Designing a minibinder for a putative PIN family toxin

The target is a putative toxin-antitoxin system toxin component of the PIN family, from Candidatus Beckwithbacteria.

Target sequence: MTKRLPRLVLDTNVYISAFLFGGNADKCLDLAREGEINLIISSEILLELAEKLSGKFFWTEKDIVKVIRRIGDLATMVQPKQKLECALAGKADYLVTGDKKHLLVLKSFQGIKIINPAELLAISS

Starting binder: DDESYFDLLRRNRRRARELFRALQAAGNVELVRAFVEDVGGVLADDPEGRAELEEAERFLREHQ

Predicted complex (target, then binder):
């Protein structure tokens, strides 16, 4: 059986949750660190992440640069797009999000499955 | 400069909890709401984050 690593886009708020609280969101990043998933990201998601960490959560620039460099080492960069467009550009299997109102209700879009961090971890176990 | 990535996360997680408690004590509804809007959907299904989310949601109900 040929295996390909699942390709995932995490929205900005999944990164925020991972960095501020750990939990399921951080476990999703552990899958990338362990080479179990192929993490897809864009400069637009990175920019939004940096802006939120700085402006809403008061992280220092030093800390922000360090986490952005770490994500860049883990992830495959695609065109500067957000959310579903980033997932399409990266040919992702999943978009991982906490957005119940706009994204999770869709369940899927053009072959991309839209799930939350807990659902991702359940599939990976 | 030699701080590991994981020590950086642990420090910022501790400070995030301190910040959110201080914001609530100070009545800063705007930043607490931003927290819930940003991470609430992710934390709602996370046993480790549920209690902090519930605390923040209670604060917002009391300050409507």
């Amino acid at each position: 059986m040929t295996k390909r690593l699942p390709r995932l886009v995490l929205d900005t708020n999944v990164y925020i949750s991972a960095f501020l609280f750990g939990g399921n969101a951080d476990k999703c990043l552990d899958l990338a660190r362990e080479g179990e998933i192929n993490l897809i990201i864009s400069s637009e998601i990175l920019l939004e992440l940096a802006e939120k960490l700085s402006g809403k959560f008061f992280w220092t620039e030093k800390d922000i640069v360090k986490v952005i460099r770490r994500i860049g080492d883990l992830a495959t960069m695609v065109q500067p797009k957000q959310k579903l467009e980033c997932a399409l550009a990266g040919k992702a299997d999943y978009l991982v999000t906490g957005d119940k109102k706009h994204l999770l209700v869709l369940k899927s879009f053009q072959g991309i499955k839209i799930i939350n961090p807990a659902e991702l971890l359940a599939i990976s176990s | 400069d030699d701080e590991s990535y994981f020590d950086l996360l642990r420090r910022n997680r501790r400070r995030a909890r301190e910040l959110f408690r201080a914001l609530q004590a100070a009545g800063n509804v705007e930043l607490v709401r931003a927290f819930v809007e940003d991470v609430g959907g992710v934390l709602a299904d996370d046993p480790e984050g549920r209690a902090e989310l519930e605390e923040a949601e209670r604060f917002l109900r009391e300050h409507q």

All the structures and binding effects described here were predicted by computer, and none was measured in a laboratory.

The first trial was Arg13His/Asp45Gln. Arg13, in the binder's first helix, hydrogen-bonded to the backbone of target Ala18, lay against Leu20 and formed a salt bridge with Asp26. Binder Asp45, in the second helix, hydrogen-bonded to target Asn116. The variant was predicted to reduce binding relative to the starting design, which remained the working design. It could not be placed reliably on the target, and either change might have been responsible.

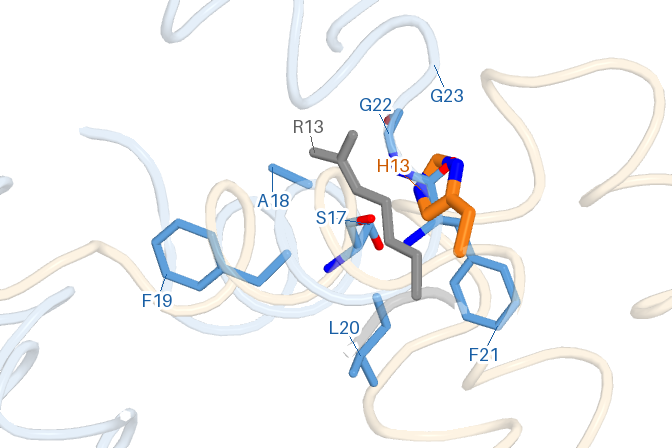
Arg13His laid onto the earlier pose near target Ala18 and Leu20, with the old side chain gray, the new one orange and target residues blue. Throughout, dashed lines are the polar contacts of just the one model drawn; a bond that most other predictions lack is treated as absent in the text.

Arg13Val changed the same arginine on its own. There was reason to expect weaker binding, so it was dropped. Again the binding position was uncertain. Valine is short and uncharged, and probably could replace neither the arginine's backbone hydrogen bond nor its pairing with target Asp26.

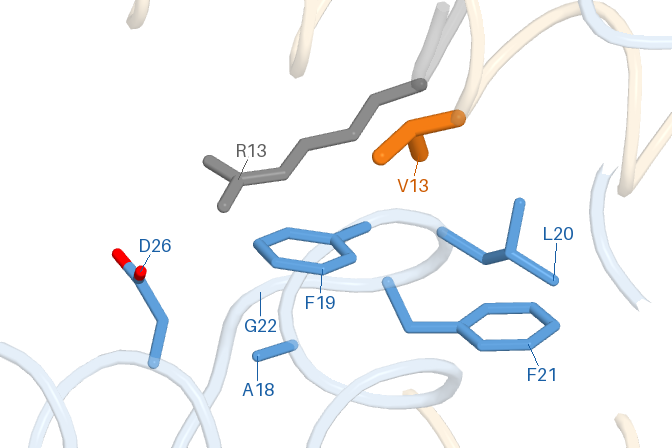
Arg13Val with target Ala18, Leu20 and Asp26.

Asp1Asn altered the binder's N-terminal residue, which formed a salt bridge with target Lys62. For predicted binding, the change was about neutral, and it was not kept. The asparagine made no lasting contact, and binder Val42 lost touch with target Pro117. A salt bridge at a chain end, where water competes for both charges, may be worth little.

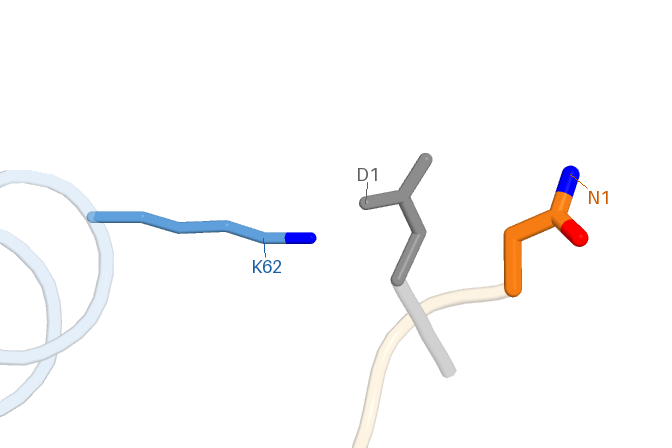
Asp1Asn beside target Lys62.

Phe20Val replaced a first-helix residue that had no consistent contact with the target. It did essentially nothing to predicted binding, and the phenylalanine stayed. Valine did not engage the target either, which likely explains the indifference. Elsewhere, binder Glu48 gained contact with target Gly23, while binder Val42 left target Pro117.

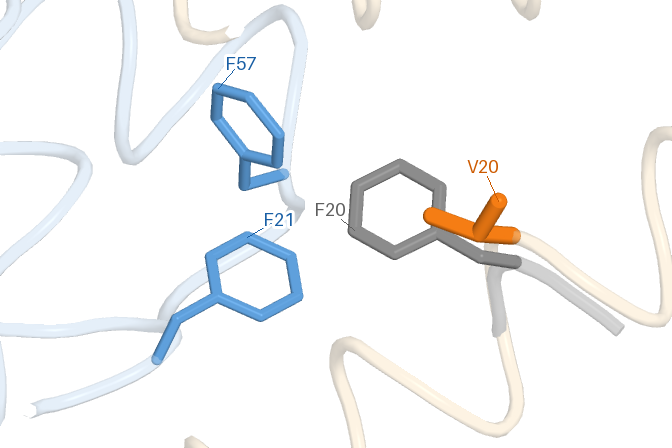
Phe20Val near target Phe21 and Phe57.

Asn12Gln lengthened a first-helix side chain that rested on target Trp59 and hydrogen-bonded to Asp63. There was reason to expect much stronger binding, and this variant became the working design. Glutamine kept those interactions and added a hydrogen bond to Trp59. Its extra methylene group probably let the amide reach both partners at once. Nearby, binder Arg15 gained a hydrogen bond to the backbone of target Phe57, although binder Leu19 lost its contact with target Phe58.

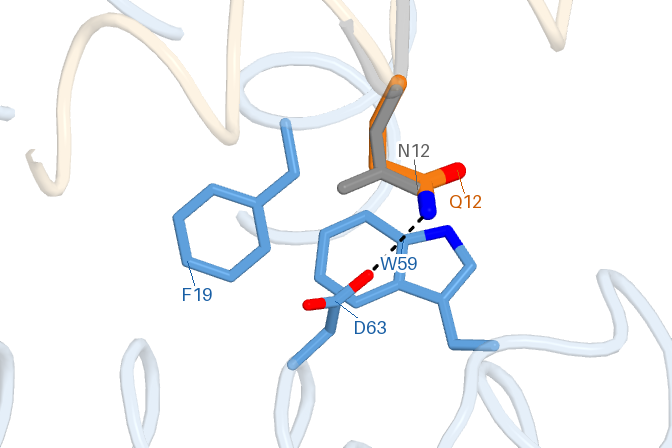
Asn12Gln with target Trp59 and Asp63.

Leu8Arg changed a residue one helical turn earlier, where leucine nestled against target Trp59, Asp63 and Lys66. In the prediction it was highly detrimental to binding, and it was discarded. No dependable complex emerged. Although Asp63 might seem an inviting partner for arginine, the change put a positive charge near Lys66 and removed a compact hydrophobic cover from Trp59. Either could have been costly.

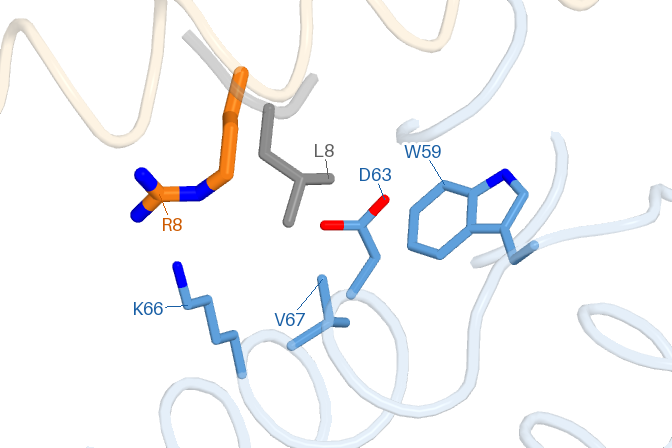
Leu8Arg among target Trp59, Asp63, Lys66 and Val67.

Next came Arg15Ala/Glu48Arg. Arg15, in the binder's first helix, hydrogen-bonded to the backbone of target Phe57 and Phe58, while Glu48, in a binder loop, only grazed target Gly23 and Lys27. The pair reduced predicted binding and was set aside. Alanine made no lasting contact, the new arginine merely brushed target Phe21 and Gly23, and binder Leu19 regained target Phe58. Losing the backbone hydrogen bonds was a plausible cause, but the charge reversal at position 48 may also have mattered.

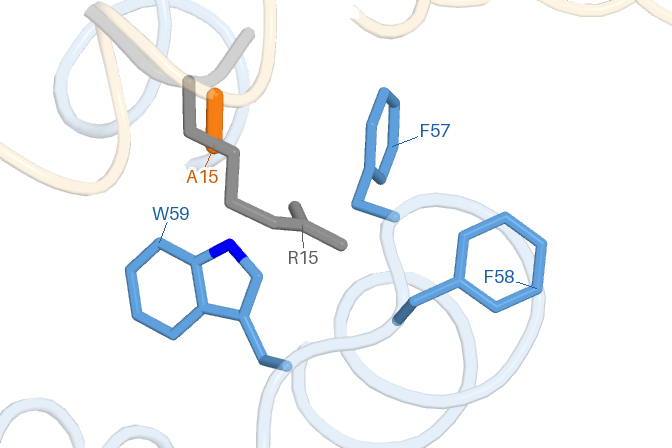
Arg15Ala beside target Phe57, Phe58 and Trp59.

Gln12Lys replaced the binder glutamine that hydrogen-bonded to target Trp59 and Asp63. Binding was expected to be much weaker, so glutamine was retained. Lysine lay against both residues and formed a salt bridge with Asp63, but made no hydrogen bond to Trp59. Binder Leu8 also lost Trp59, and binder Arg13 and Arg15 lost their bonds to the backbone of target Phe19 and Phe57, respectively. An amide can both donate and accept hydrogen bonds, whereas lysine only donates, so a complementary charge was apparently a poor substitute.

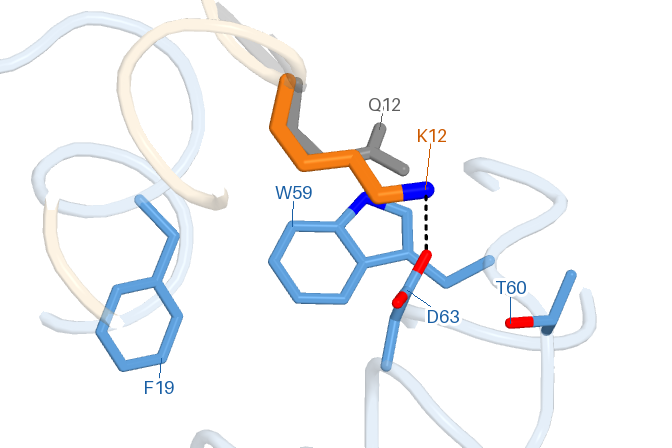
Gln12Lys with target Trp59 and Asp63.

Ala34Glu/Ala56Leu enlarged alanines in the binder's second and third helices, neither in regular contact with the target. The pair was predicted to be beneficial for binding, and both changes entered the working design. Glu34 just reached target Lys56, and binder Leu56 stayed clear of the target. Binder Phe20 settled against target Phe21, while binder Asp1 lost its salt bridge. These contacts did not clearly explain the gain. An acid near a lysine may have helped, as may better packing within the binder.

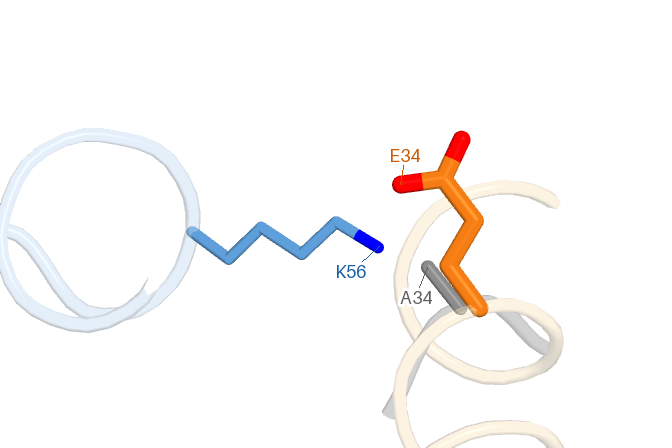
Ala34Glu near target Lys56.

Ala44Ile/Asp45His changed neighbors at the end of the binder's second helix. Ala44 lightly touched target Lys100, while Asp45 formed a salt bridge with that lysine, a hydrogen bond to Asn116 and a backbone hydrogen bond to Asn24. The variant reduced computed binding and was not carried forward. Histidine preserved the bonds to the asparagines but lost the salt bridge, and isoleucine found no stable partner. The missing charge pair was a possible cause, though neither change was tested alone.

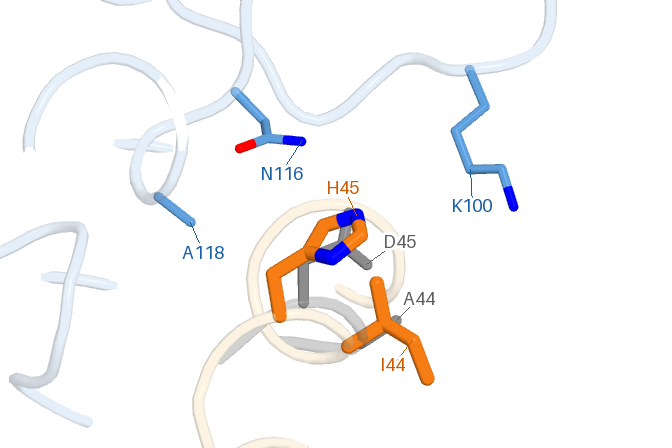
Asp45His and Ala44Ile near target Lys100 and Asn116.

Phe35Ile/Glu52Ser made two binder side chains smaller. Phe35, in the second helix, lay against target Phe21 and Phe57, and Glu52, in the third, also touched Phe21. There was reason to expect stronger binding, and both changes joined the working design. Isoleucine kept only Phe57, while serine still touched Phe21. Binder Leu19 now met target Phe57 and Phe58, and binder Leu31 met target Lys56, although binder Arg13 lost contact with Phe21. Less bulk may have let the helices settle around the target's aromatic rings, but the credit belonged to the pair.

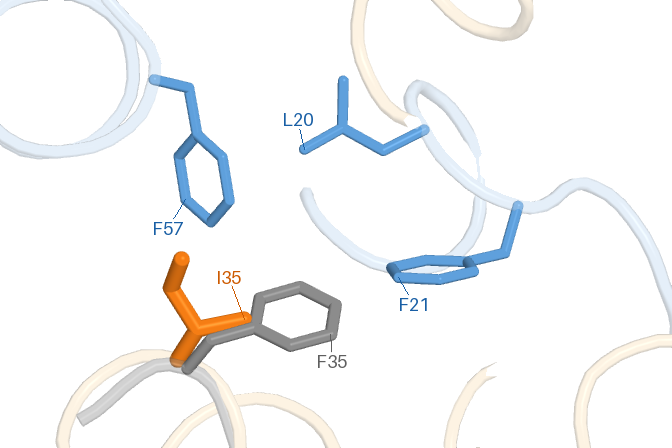
Phe35Ile with target Leu20, Phe21 and Phe57.

Gln12Phe/Ser52Phe put aromatic rings in place of the binder glutamine bonded to target Trp59 and Asp63 and the binder serine touching target Phe21. For modelled binding this was strongly detrimental, and the pair was rejected. The rings lay against those same target residues, but the hydrogen bonds at position 12 vanished, and binder Leu8 lost both Trp59 and Asp63. That echoed Gln12Lys and suggested that the amide's bonding mattered, although crowding at position 52 could have contributed.

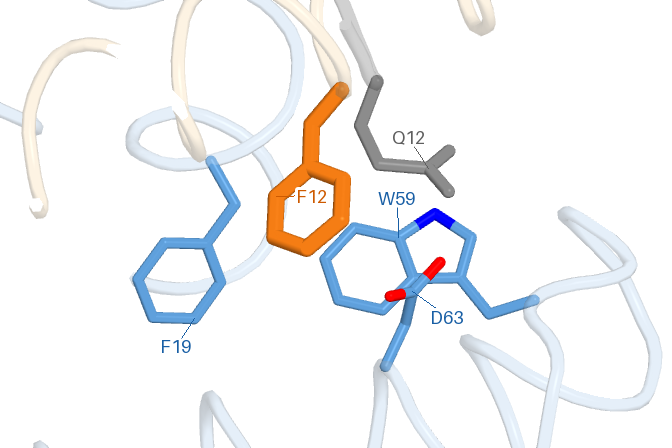
Gln12Phe against target Trp59 and Asp63.

Arg13Tyr returned to the binder arginine, which in the working design hydrogen-bonded to the backbone of target Ala18 and Phe19, rested on Leu20 and paired with Asp26. The variant was predicted to reduce binding, so arginine stayed. Tyrosine preserved only the contact with Leu20. As with valine, a hydrophobic surface seemed unable to make up for the arginine's polar interactions.

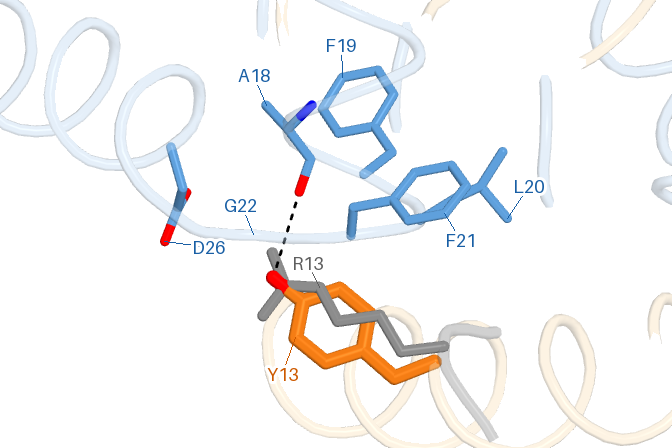
Arg13Tyr with target Ala18, Phe19, Leu20 and Asp26.

Val42Tyr enlarged a residue in the binder's second helix that sat against target Val14 and Ser17. There was reason to expect weaker binding, and it was not adopted. Tyrosine kept those contacts, reached target Asn13 and Pro117, and hydrogen-bonded to Asp11, Thr97 and the backbone of Gly98. However, binder Glu48 lost target Gly23 and Lys27, and binder Ser52 lost target Phe21. The large ring may have gained its local contacts by levering the neighboring loop and helix away.

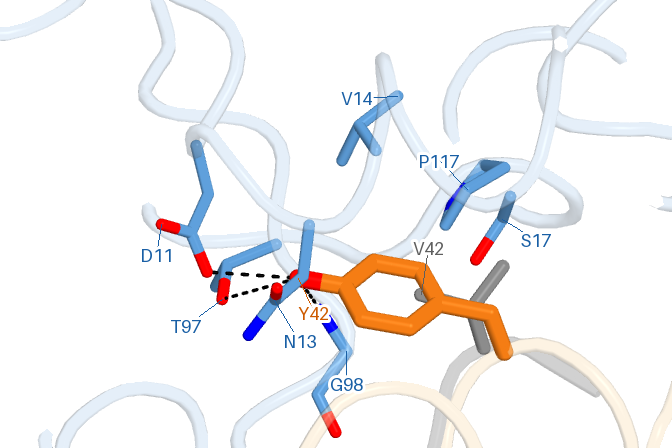
Val42Tyr among target Asp11, Val14, Ser17, Thr97 and Gly98.

Ala16Tyr/Ser52Ile enlarged two small binder residues, the first-helix alanine touching target Leu20 and the third-helix serine touching target Phe21. The pair was computed to be detrimental to binding and was dropped. Tyrosine left Leu20, and both new side chains leaned on Phe21. Binder Val39 lost that ring, and binder Asp46 lost target Gly23. Crowding around Phe21 was a reasonable explanation, with either change potentially responsible.

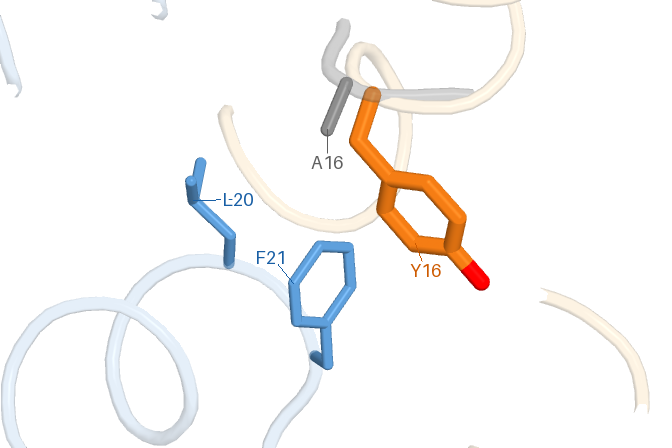
Ala16Tyr near target Leu20 and Phe21.

Arg13Phe/Asp38Thr removed two charges from the binder. Arg13 held the target's Ala18 and Phe19 backbone and paired with Asp26, while Asp38, in the second helix, contacted target Asn13 and formed salt bridges with Lys52 and Lys56. The variant sharply reduced predicted binding and was discarded. Its placement on the target was too uncertain to interpret. Losing charged anchors on both helices probably hurt, but their contributions could not be separated.

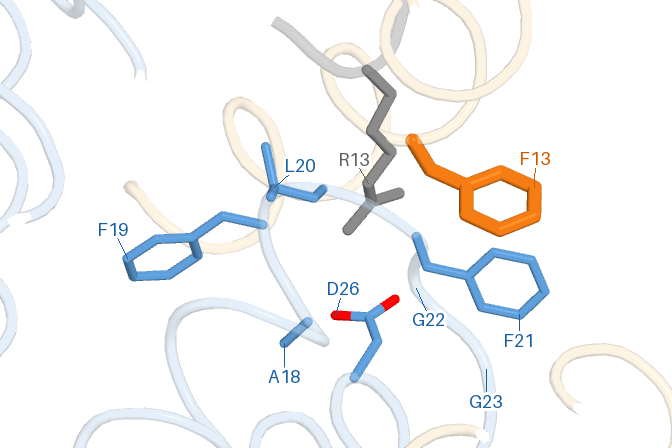
Arg13Phe near target Ala18, Phe19 and Asp26.

Arg13His/Leu43Tyr combined a change to that same arginine with one to a second-helix leucine resting on target Phe21. There was reason to expect much weaker binding, and the working design stood. Histidine kept the hydrogen bonds to the target's Ala18 and Phe19 backbone but lacked the salt bridge with Asp26. Tyrosine stayed on Phe21 and bonded to the backbone of target Ser17 and Gly22, while binder Phe20 and Val39 lost target Phe57 and Ile16, respectively. The missing positive charge fitted every result at position 13, though the tyrosine's bulk may have added to the loss.

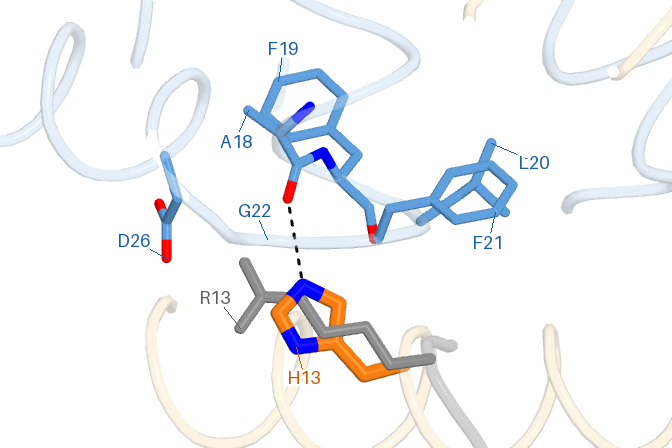
Arg13His with target Ala18, Phe19, Leu20 and Asp26.

The best design overall carried Asn12Gln/Ala34Glu/Phe35Ile/Glu52Ser/Ala56Leu. It was predicted to bind far better than the starting design, with a confidently modelled interface in which binder Glu34 formed a salt bridge with target Lys56.

Final binder: DDESYFDLLRRQRRRARELFRALQAAGNVELVREIVEDVGGVLADDPEGRASLEELERFLREHQ

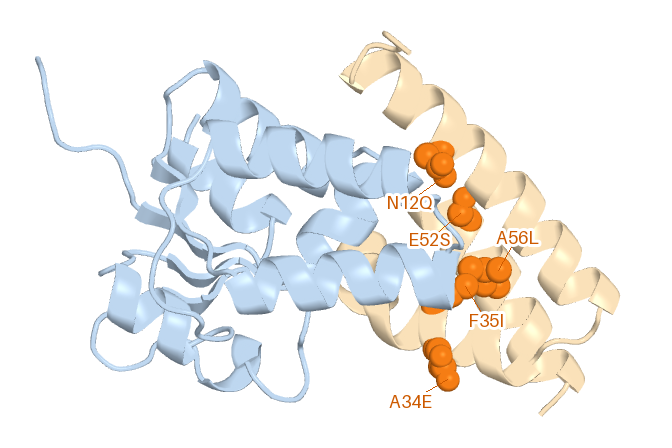
The final complex, with the target pale blue, the binder pale orange and the side chains that differ from the start as orange spheres.

For this target, the predictions favor precise polar contacts along the binder's first helix. The clearest preferences are glutamine at position 12, bonding to target Trp59 and Asp63, and arginine at 13, reaching the target's Ala18 and Phe19 backbone and Asp26. Leucine at 8 is preferred to arginine beside target Trp59. Evidence from paired changes also supports arginine at 15 for the target's Phe57 and Phe58 backbone, and acids at 34, 38 and 45 on its lysine-rich surface.

Around the target's hydrophobic residues, the predictions favor modest side chains: valine at binder position 42 and, less certainly, alanine at 16, isoleucine at 35, leucine at 43 and serine at 52. Leucine at 56 may help from within the binder, while positions 1 and 20 tolerated the changes tried. The main things to avoid are removing the charge at 13, putting positive charges at 8 or 12, and adding bulky rings that win local contacts at the expense of the surrounding interface.